# Mutational analysis of a minibinder against a 3-hydroxyacyl-CoA dehydrogenase domain protein

The starting design was a helical minibinder of 86 residues, modelled with its third helix lying across a largely helical surface of the target, a 3-hydroxyacyl-CoA dehydrogenase C-terminal domain-containing protein from Bacteroidota. Every structure and every effect on binding described here was computed rather than measured.

Target sequence: MEVSFLNPDDEKVLSLLAEKLKWSYLRVEDRVGMVTPRVIMMIINEACFTLQEGTASKEDIDKAMKLGTNYPFGPFEWCDRIGIKQVYETLEAIWNDTHDERYKICPLLKTRYFRKESFY

Starting design: GRSALDELMAKVYRSASRRPEDGEDLAEVRREGLELQDELFERLAEAPPDSPEELELERALGVVMSRVLTVLVREEAERRRRRRAS

The two are predicted to dock like this:
Amino acid sequence: MEVSFLNPDDEKVLSLLAEKLKWSYLRVEDRVGMVTPRVIMMIINEACFTLQEGTASKEDIDKAMKLGTNYPFGPFEWCDRIGIKQVYETLEAIWNDTHDERYKICPLLKTRYFRKESFY
Amino acid sequence: GRSALDELMAKVYRSASRRPEDGEDLAEVRREGLELQDELFERLAEAPPDSPEELELERALGVVMSRVLTVLVREEAERRRRRRAS
């Protein structure tokens, strides 16, 4: 798993995330299971927007994702495994470098970061 | 080639919305999203490390999976509403 274009500090964080997520490549087709840190960050951020809207509980969001994609973890489970600090700071770095709307941080995630709270 | 990659990107970004619009066929959006995920993974496995192509593919995959997540959650919420209404 390879990480690119971030400054050295961000690259180090992404390398640690890649190691923590290595085992997520368990699907029968190897290619489908290779999820990069940037993709995971986007999925976590979108899950936070979904939770903030009140559409479903965090448990139901994680379950829906696992059942629908056969991923080994749902977005909030991944966030807790990675650590809220690393997730937030990685998203912040990507947003600052790109200003891509897909990386604009969900207020719910930002609040959890400042309170140093995991989802479970 | 590059033109094949451009066609894939066009398919990914055809929808302007991060989320499925009202009236969209959720099962079809999910099916299309998972097919695009597979195509993007194939190209990611072949992309040069740390290349602009790798970055483009990763961004596209994030877009696709964000929509898939939204569809999966909406489908589950709809199933729960039907059970509670019975």
């Amino acid at each position: 798993m390879e990480v690119s274009f971030l400054n050295p500090d961000d690259e180090k964080v992404l390398s640690l995330l890649a190691e923590k997520l290595k085992w997520s490549y368990l699907r029968v087709e190897d290619r489908v299971g290779m999820v990069t840190p940037r993709v995971i960050m986007m999925i976590i951020n979108e899950a936070c927007f979904t939770l903030q809207e009140g559409t479903a509980s965090k448990e139901d969001i994680d379950k829906a994702m696992k059942l629908g994609t056969n991923y080994p973890f749902g977005p909030f489970e991944w966030c807790d495994r990675i650590g809220i600090k690393q997730v937030y700071e990685t998203l912040e770095a990507i947003w600052n470098d790109t200003h891509d709307e897909r990386y604009k941080i969900c207020p719910l995630l930002k609040t959890r970061y400042f309170r140093k709270e995991s989802f479970y | 080639g590059r033109s094949a990659l451009d066609e894939l990107m066009a398919k990914v970004y055809r929808s302007a919305s991060r989320r499925p619009e009202d009236g969209e066929d959720l099962a079809e959006v999910r099916r299309e999203g998972l097919e695009l995920q597979d195509e993007l993974f194939e190209r990611l496995a072949e992309a040069p490390p740390d290349s602009p192509e790798e970055l483009e593919l990763e961004r596209a995959l994030g877009v696709v999976m964000s929509r898939v997540l939204t569809v999966l959650v909406r489908e589950e919420a709809e199933r729960r509403r039907r059970r509670r209404a019975s």

Along helix 3, binder Leu61, Met65, Leu69, Leu72 and Val73 covered a mostly nonpolar strip that included target Val39, Ile43, Ala47, Ile61, Ala64 and the target's own Met65. Salt bridges flanked this strip, joining binder Glu58, Arg59 and Arg80 to target Arg38, Asp100 and Asp60, respectively. From helix 2, binder Gln37 hydrogen-bonded to target Tyr71, while binder Arg18 and Arg19 reached from a loop to target Glu46. This design served as the initial parent sequence, meaning the best design so far, from which each mutant was made and against which it was judged.

Mutant 1. For p.Gln37Val + p.Pro49His + p.Asp50His, the predicted verdict was a severely impaired binder. Valine has no polar side-chain group, and binder position 37 lost its hydrogen bond to target Tyr71. Binder loop positions 49 and 50 made no steady contact before or after. The missing bond was a plausible cause, although an altered loop could also have contributed.

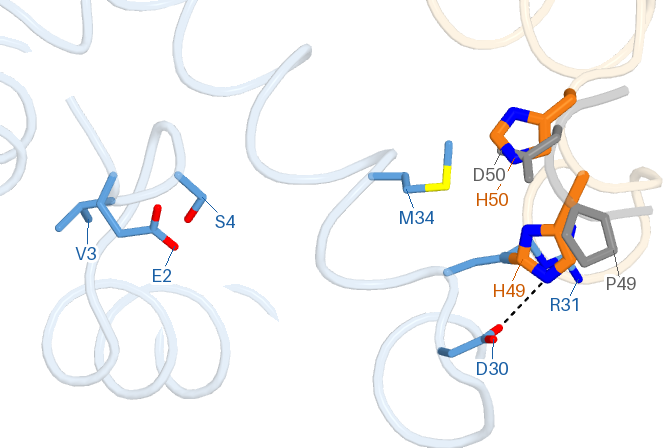
Binder p.Asp50His and p.Pro49His near target Glu2, Asp30, Arg31 and Met34, with old side chains gray, new ones orange and target residues blue. Each close-up shows one of several predicted models, with close polar atoms joined by dashes; some don't hold up in repeat predictions, and the text doesn't count them.

Mutant 2. The predicted effect of p.Arg18Gln + p.Pro49Gly + p.Met65Lys on binding was strongly unfavorable. In the parent sequence, binder Met65 lay against target Ile43 and Tyr71, and binder Arg18 paired with target Glu46. The mutant could not be placed reliably on the target. Burying a lysine charge is generally costly and may have been responsible, but the loop mutations were not separated from it.

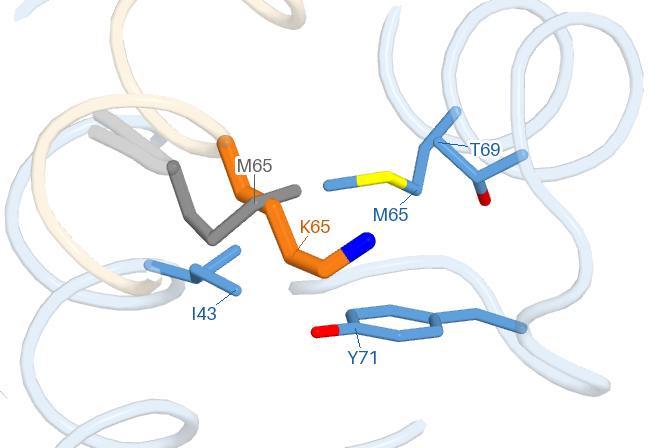
Binder p.Met65Lys with target Ile43, Met65, Thr69 and Tyr71.

Mutant 3. Our calculations indicated that p.Glu42Ala + p.Leu72Lys strongly disfavored complex formation. Binder Glu42, in helix 2, had only grazed target Arg31, whereas binder Leu72 had covered target Ala64, Met65 and Gly68. No dependable model of the new complex emerged. That patch offered nothing to balance a charge, making lysine the likelier cause.

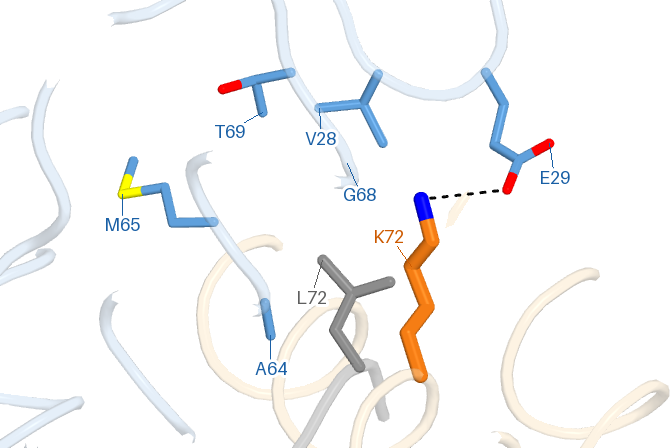
Binder p.Leu72Lys beside target Ala64, Met65, Gly68 and Thr69.

Mutant 4. The p.Asp50Ala + p.Ser66Thr + p.Val73Tyr mutant was predicted to be a much poorer binder, and its placement was uncertain. Binder Ser66 had rested against target Glu46, and binder Val73 had fitted among target Thr50, Thr55 and Ile61. Both helix 3 replacements added bulk, tyrosine especially, so crowding seemed a better explanation than the loop mutation.

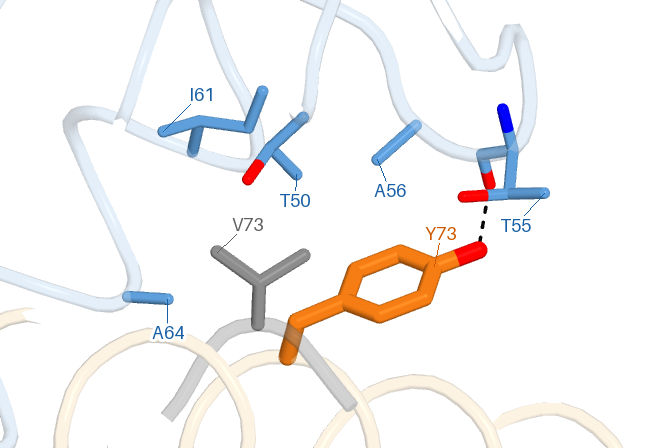
Binder p.Val73Tyr among target Thr50, Thr55, Ile61 and Ala64.

Mutant 5. For p.Glu42Arg + p.Met65Lys, the computed effect on binding was highly unfavorable. No reliable bound arrangement was found. Lysine had now replaced binder Met65 alongside different mutations with the same result, strengthening the inference that the surface around target Ile43 and Tyr71 preferred a nonpolar partner.

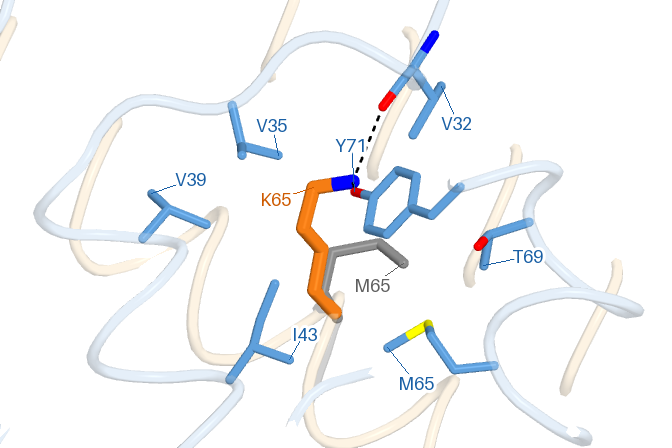
Binder p.Met65Lys near target Val39, Ile43 and Tyr71.

Mutant 6. Calculations on p.Asp50Leu + p.Leu72Ser indicated that complex formation was heavily disfavored, and they left the new contacts undefined. Small, polar serine probably could not cover target Ala64, Met65 and Gly68 as binder Leu72 had. Binder Asp50 had no steady partner, although an indirect role remained possible.

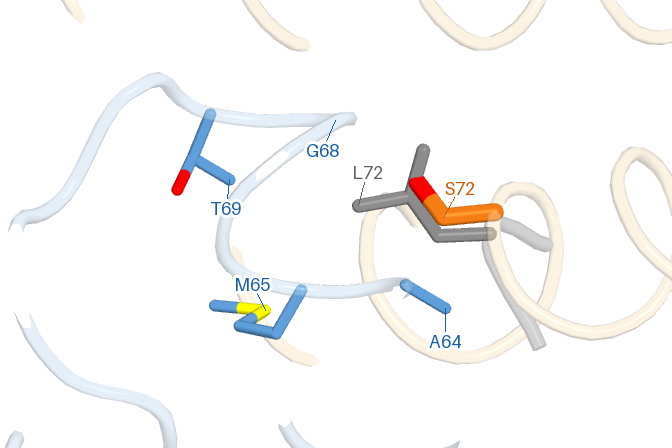
Binder p.Leu72Ser with target Ala64, Met65, Gly68 and Thr69.

Mutant 7. For p.Arg18Trp + p.Phe41His, the predicted verdict was a roughly equivalent binder. Tryptophan in the binder loop still lay against target Glu46. It gave up the salt bridge there and a hydrogen bond to the backbone of target Glu101, but also removed a positive charge from beside target Arg102. In helix 2, histidine met target Met34 where phenylalanine had met target Arg31 and Val35, and binder Tyr13 gained contact with target Arg102. Gains and losses may have cancelled, and the parent sequence was retained.

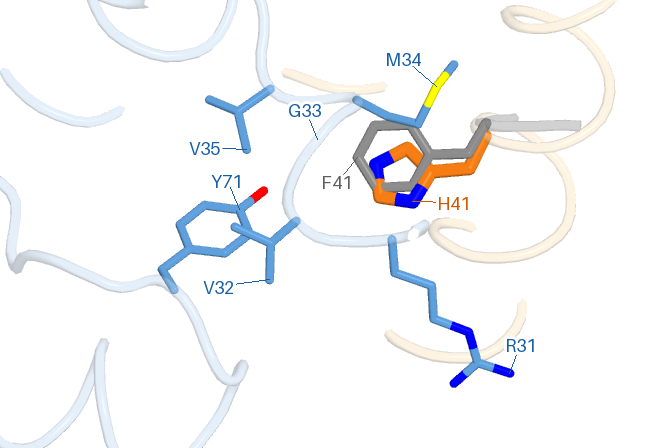
Binder p.Phe41His beside target Arg31, Met34 and Val35.

Mutant 8. The expected effect of p.Ser17Gln + p.Glu54Lys + p.Leu72Phe on binding was strongly unfavorable, with no trustworthy placement of the binder. Phenylalanine kept binder position 72 nonpolar, but its rigid ring may have fitted poorly over target Ala64 and Gly68. The mutant also reversed the charge of binder Glu54, which had brushed target Arg38, and altered a loop serine that had no steady contact.

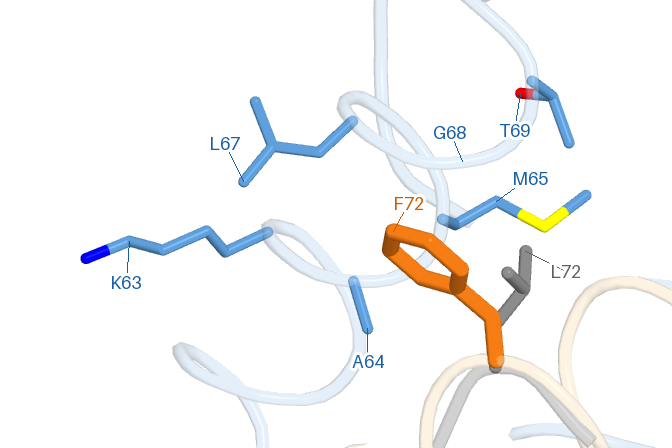
Binder p.Leu72Phe, superimposed on the pose of the parent sequence, with target Ala64, Met65, Leu67 and Gly68.

Mutant 9. Our calculations indicated that p.Arg18Trp + p.Gly62Tyr + p.Val73Met greatly disfavored association, and the bound geometry was unresolved. Tryptophan at binder position 18 had been tolerated in mutant 7, which pointed toward helix 3. There, binder Gly62 had lightly touched target Val39 and Met42, perhaps leaving no room for a ring, while methionine may have been too long for the site between target Thr50 and Ile61.

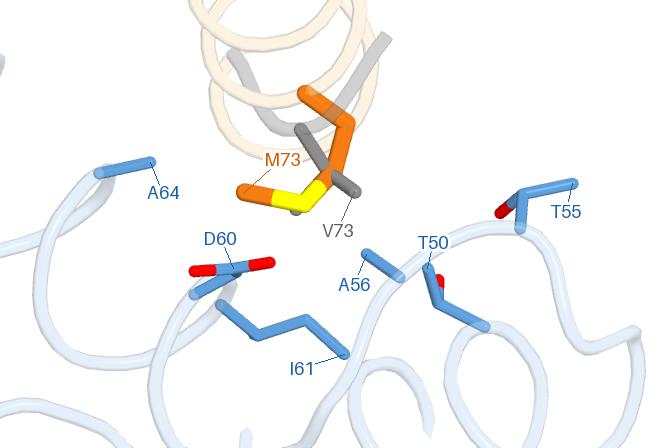
Binder p.Val73Met among target Thr50, Thr55, Asp60 and Ile61.

Mutant 10. The p.Ser17Lys + p.Phe41Tyr + p.Val68Thr mutant was computed to be a severely impaired binder and could not be positioned with confidence. It added a charge to the binder loop, a hydroxyl to the ring that had met target Arg31 and Val35, and polarity where helix 3 had skimmed target Thr69. These contacts did not explain so large a decline.

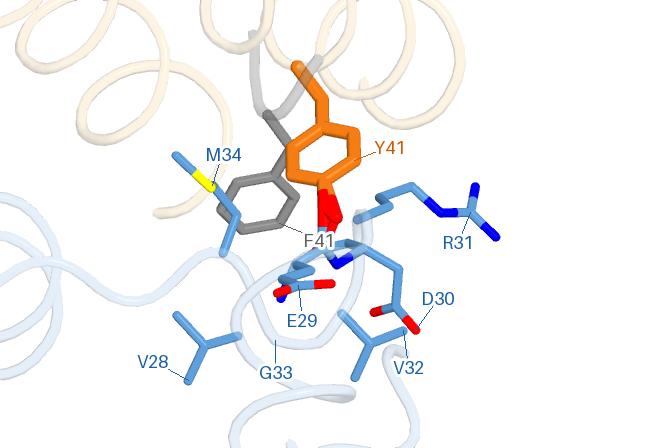
Binder p.Phe41Tyr near target Asp30, Arg31, Val32 and Met34.

Mutant 11. For p.Glu54Leu + p.Leu72Asp, the modelled effect on binding was very unfavorable, and no convincing complex was obtained. Binder Glu54 had been peripheral. Aspartate at binder position 72 was the stronger suspect, since it had neither the shape nor the nonpolar character that leucine had presented to target Ala64 and Met65.

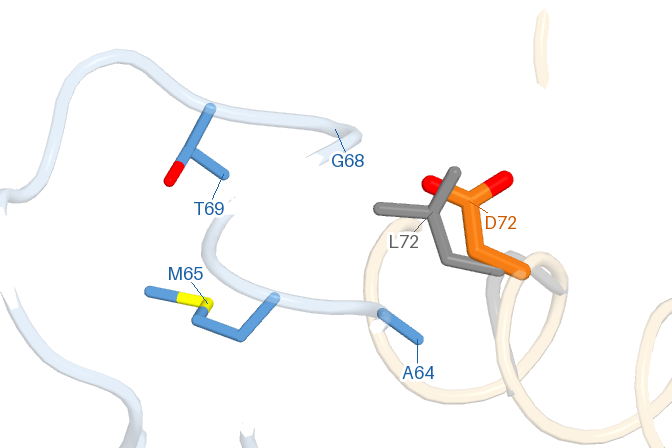
Binder p.Leu72Asp beside target Ala64, Met65, Gly68 and Thr69.

Mutant 12. According to our calculations, p.Leu61Ile + p.Leu72Phe strongly disfavored complex formation. The binder's position was uncertain even though both replacements were hydrophobic. Isoleucine branches nearer the backbone than the leucine that had met target Val39, and phenylalanine is larger and flatter than the one that had covered target Gly68. The result suggested that this strip selected for shape as well as hydrophobicity.

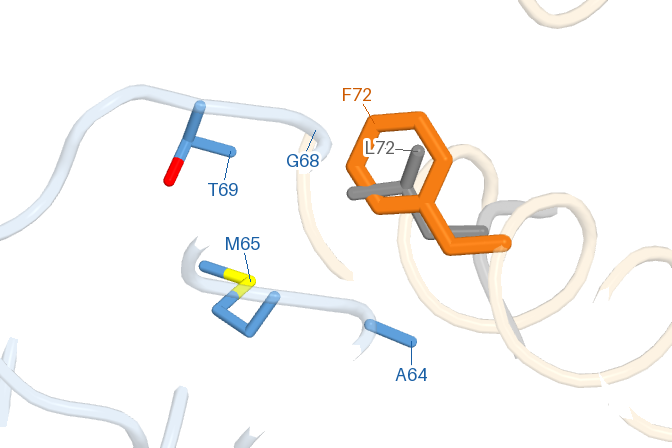
Binder p.Leu72Phe with target Ala64, Met65, Gly68 and Thr69.

Mutant 13. For p.Phe41Arg + p.Ala77Val, the predicted verdict was an improved binder. In helix 2, arginine gave up phenylalanine's contacts with target Arg31 and Val35 and only grazed target Gly33. In helix 3, valine kept alanine's light contact with target Thr55 and extended it to target Ala56. Binder Leu69 meanwhile lost its packing against target Glu46. These changes did not readily explain the gain, and neither mutation could be credited alone. Both were carried forward in the new parent sequence.

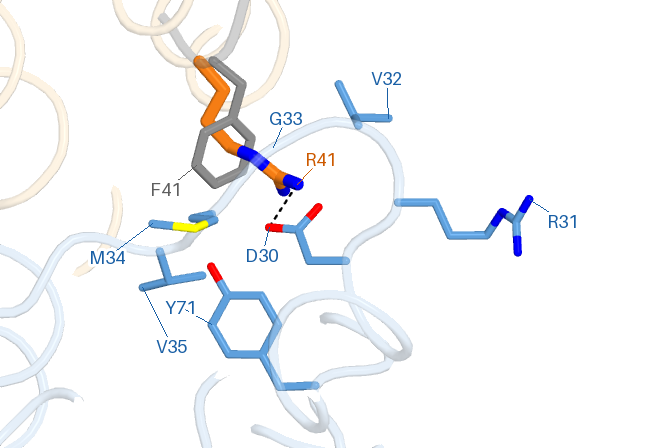
Binder p.Phe41Arg near target Arg31, Gly33, Val35 and Tyr71.

Mutant 14. The predicted effect of p.Leu34Thr + p.Ser66Lys + p.Glu76Asn on binding was strongly unfavorable, and the new contacts could not be assigned. Lysine at binder position 66 complemented target Glu46 in charge but may have been too large to replace serine. Asparagine removed the charge of binder Glu76, which had lain close to target Asp60 but had also formed a salt bridge with target Lys63. Binder Leu34, in helix 2, had only brushed target Gly68 and Thr69.

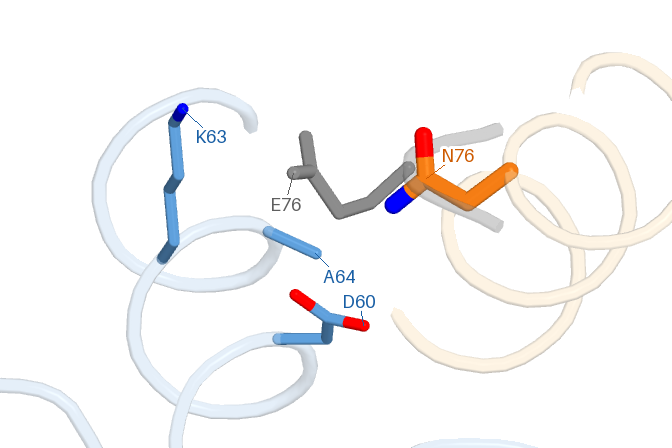
Binder p.Glu76Asn with target Asp60, Lys63 and Ala64.

Mutant 15. Our calculations indicated that p.Ser66Leu + p.Leu69Val heavily disfavored the complex, for which no reliable structure emerged. Both mutations fell in the middle of the binder's contact face. Leucine may have crowded target Glu46, consistent with the other enlargements of binder Ser66, while the shorter valine may have left a gap over target Ala47 and Met65.

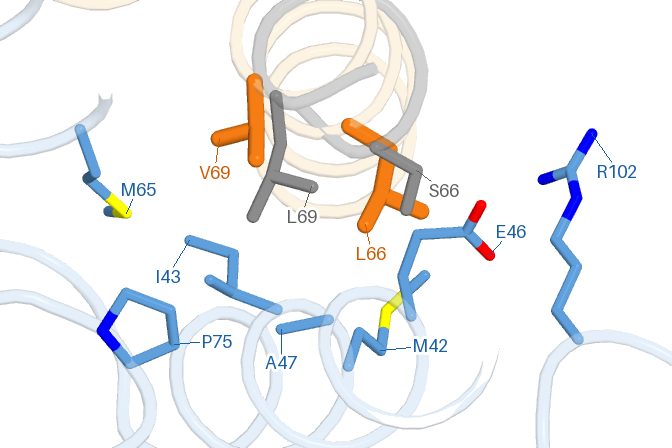
Binder p.Leu69Val and p.Ser66Leu near target Ile43, Glu46, Ala47 and Met65.

Mutant 16. The p.Arg41Lys + p.Leu55Lys + p.Glu58Gln mutant was predicted to be a far weaker binder. Glutamine at binder position 58 still lay against target Thr36, but lost the hydrogen bond to it and both the packing and the salt bridge with target Arg38. Binder Lys41 settled against target Gly33, and binder position 55 exchanged faint contacts with target Glu2, Phe5 and Arg38 for a faint contact with target Leu6. Loss of the acidic anchor was the most direct inference.

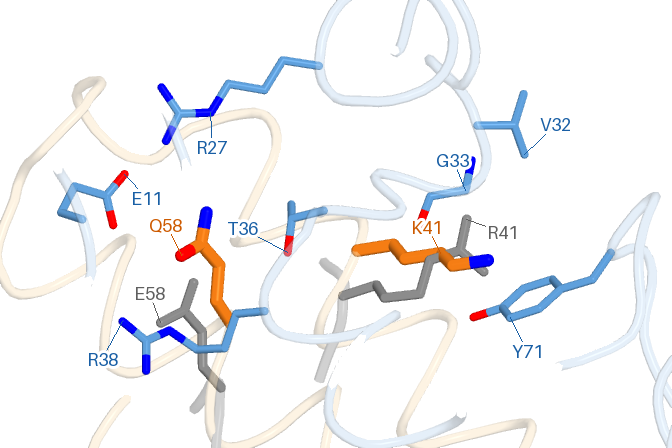
Binder p.Glu58Gln and p.Arg41Lys with target Gly33, Thr36, Arg38 and Tyr71.

Mutant 17. For p.Asp50Arg + p.Leu72Met, the computed effect on binding was highly unfavorable, despite a new salt bridge from binder Arg50 to target Glu11. Methionine kept contact with target Ala64 and Gly68 but traded target Met65 for Thr69. Elsewhere, binder Arg18 lost its salt bridge to target Glu46, and binder Val73 no longer rested on target Thr50. These remote losses suggested that the binder had shifted, at a cost the new ion pair did not repay.

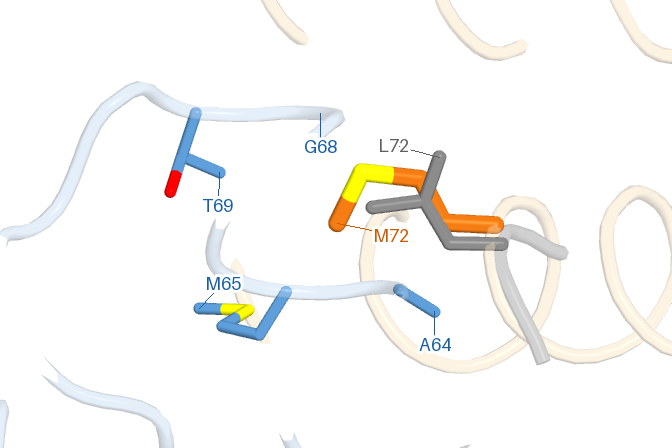
Binder p.Leu72Met beside target Ala64, Met65, Gly68 and Thr69.

Mutant 18. Calculations on p.Gln37Ile + p.Arg59Trp + p.Leu72Val indicated that complex formation was strongly disfavored, with no well-defined bound position. The binder lost the amide that had bonded to target Tyr71 and the charge that had paired with target Asp100, and its side chain over target Ala64 and Met65 was shortened. Any of these could have contributed.

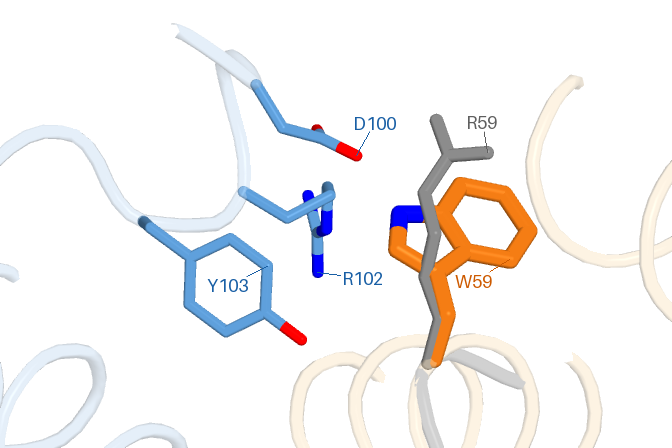
Binder p.Arg59Trp, superimposed on the pose of the parent sequence, with target Asp100, Arg102 and Tyr103.

Mutant 19. For p.Glu54Trp + p.Glu58Asp + p.Thr70Arg, all in helix 3, the predicted verdict was an improved binder. Where binder Thr70 had scarcely reached target Glu46 and Thr50, arginine lay against both, formed salt bridges with target Glu46 and Glu53, and hydrogen-bonded to target Thr50. Binder Trp54 rested on target Thr36, whereas the parent's glutamate had no steady partner. Binder Asp58 preserved the hydrogen bond to target Thr36 and the salt bridge to target Arg38, and binder Leu69 regained contact with target Glu46. The arginine's reach and charge offered a plausible explanation, although its share was not isolated. All three mutations were kept.

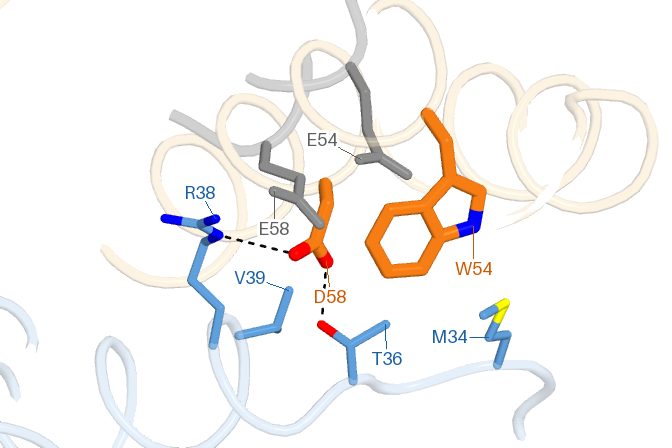
Binder p.Glu58Asp and p.Glu54Trp with target Met34, Thr36, Arg38 and Val39.

Mutant 19 was the best design overall, differing from the start by p.Phe41Arg + p.Glu54Trp + p.Glu58Asp + p.Thr70Arg + p.Ala77Val. It was predicted to bind far better than the starting design, and its interface was modelled with confidence. In this complex, binder Arg41 hydrogen-bonded to target Tyr71 and to the backbone of target Val32 and Met34, and binder Val77 rested on target Thr55. Binder Arg18, Arg19 and Arg59 were no longer among the main contacts.

Final design: GRSALDELMAKVYRSASRRPEDGEDLAEVRREGLELQDELRERLAEAPPDSPEWLELDRALGVVMSRVLRVLVREEVERRRRRRAS

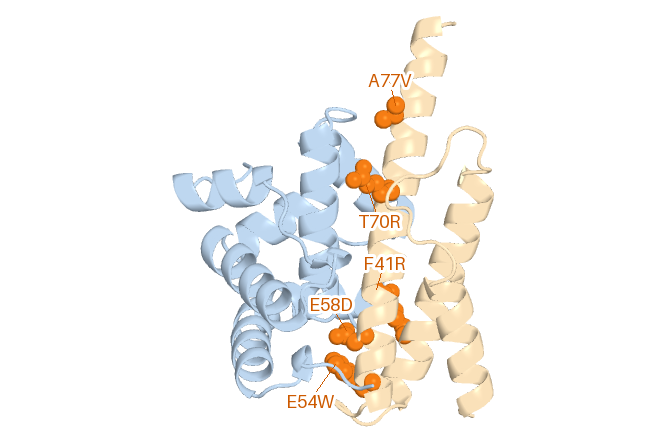
The whole final complex, with the target pale blue, the binder pale orange and the side chains that differ from the start shown as orange spheres.

For this target, the predictions favored a closely fitted aliphatic face on helix 3. Binder Leu61 and Met65 covered target Val39 and Ile43, binder Leu69 and Leu72 met target Ala47, Ala64, Met65 and Gly68, and binder Val73 lay between target Thr50 and Ile61. Small residues were preferred at binder positions 62 and 66. Every mutant that replaced binder Leu72 fared far worse, even with a hydrophobic substitute, although each carried other mutations too.

Around that face, the predictions favored complementary polar groups: an acid at binder position 58 for target Thr36 and Arg38, arginine at binder position 70 for target Glu46 and Glu53, and glutamine at binder position 37 for target Tyr71. Binder Arg41, Trp54 and Val77 accompanied gains at the edges, and binder Arg80 remained paired with target Asp60. The predictions argued against putting charge, polarity or extra bulk into the nonpolar strip, reshaping its leucines, or neutralizing the acid that faced target Arg38.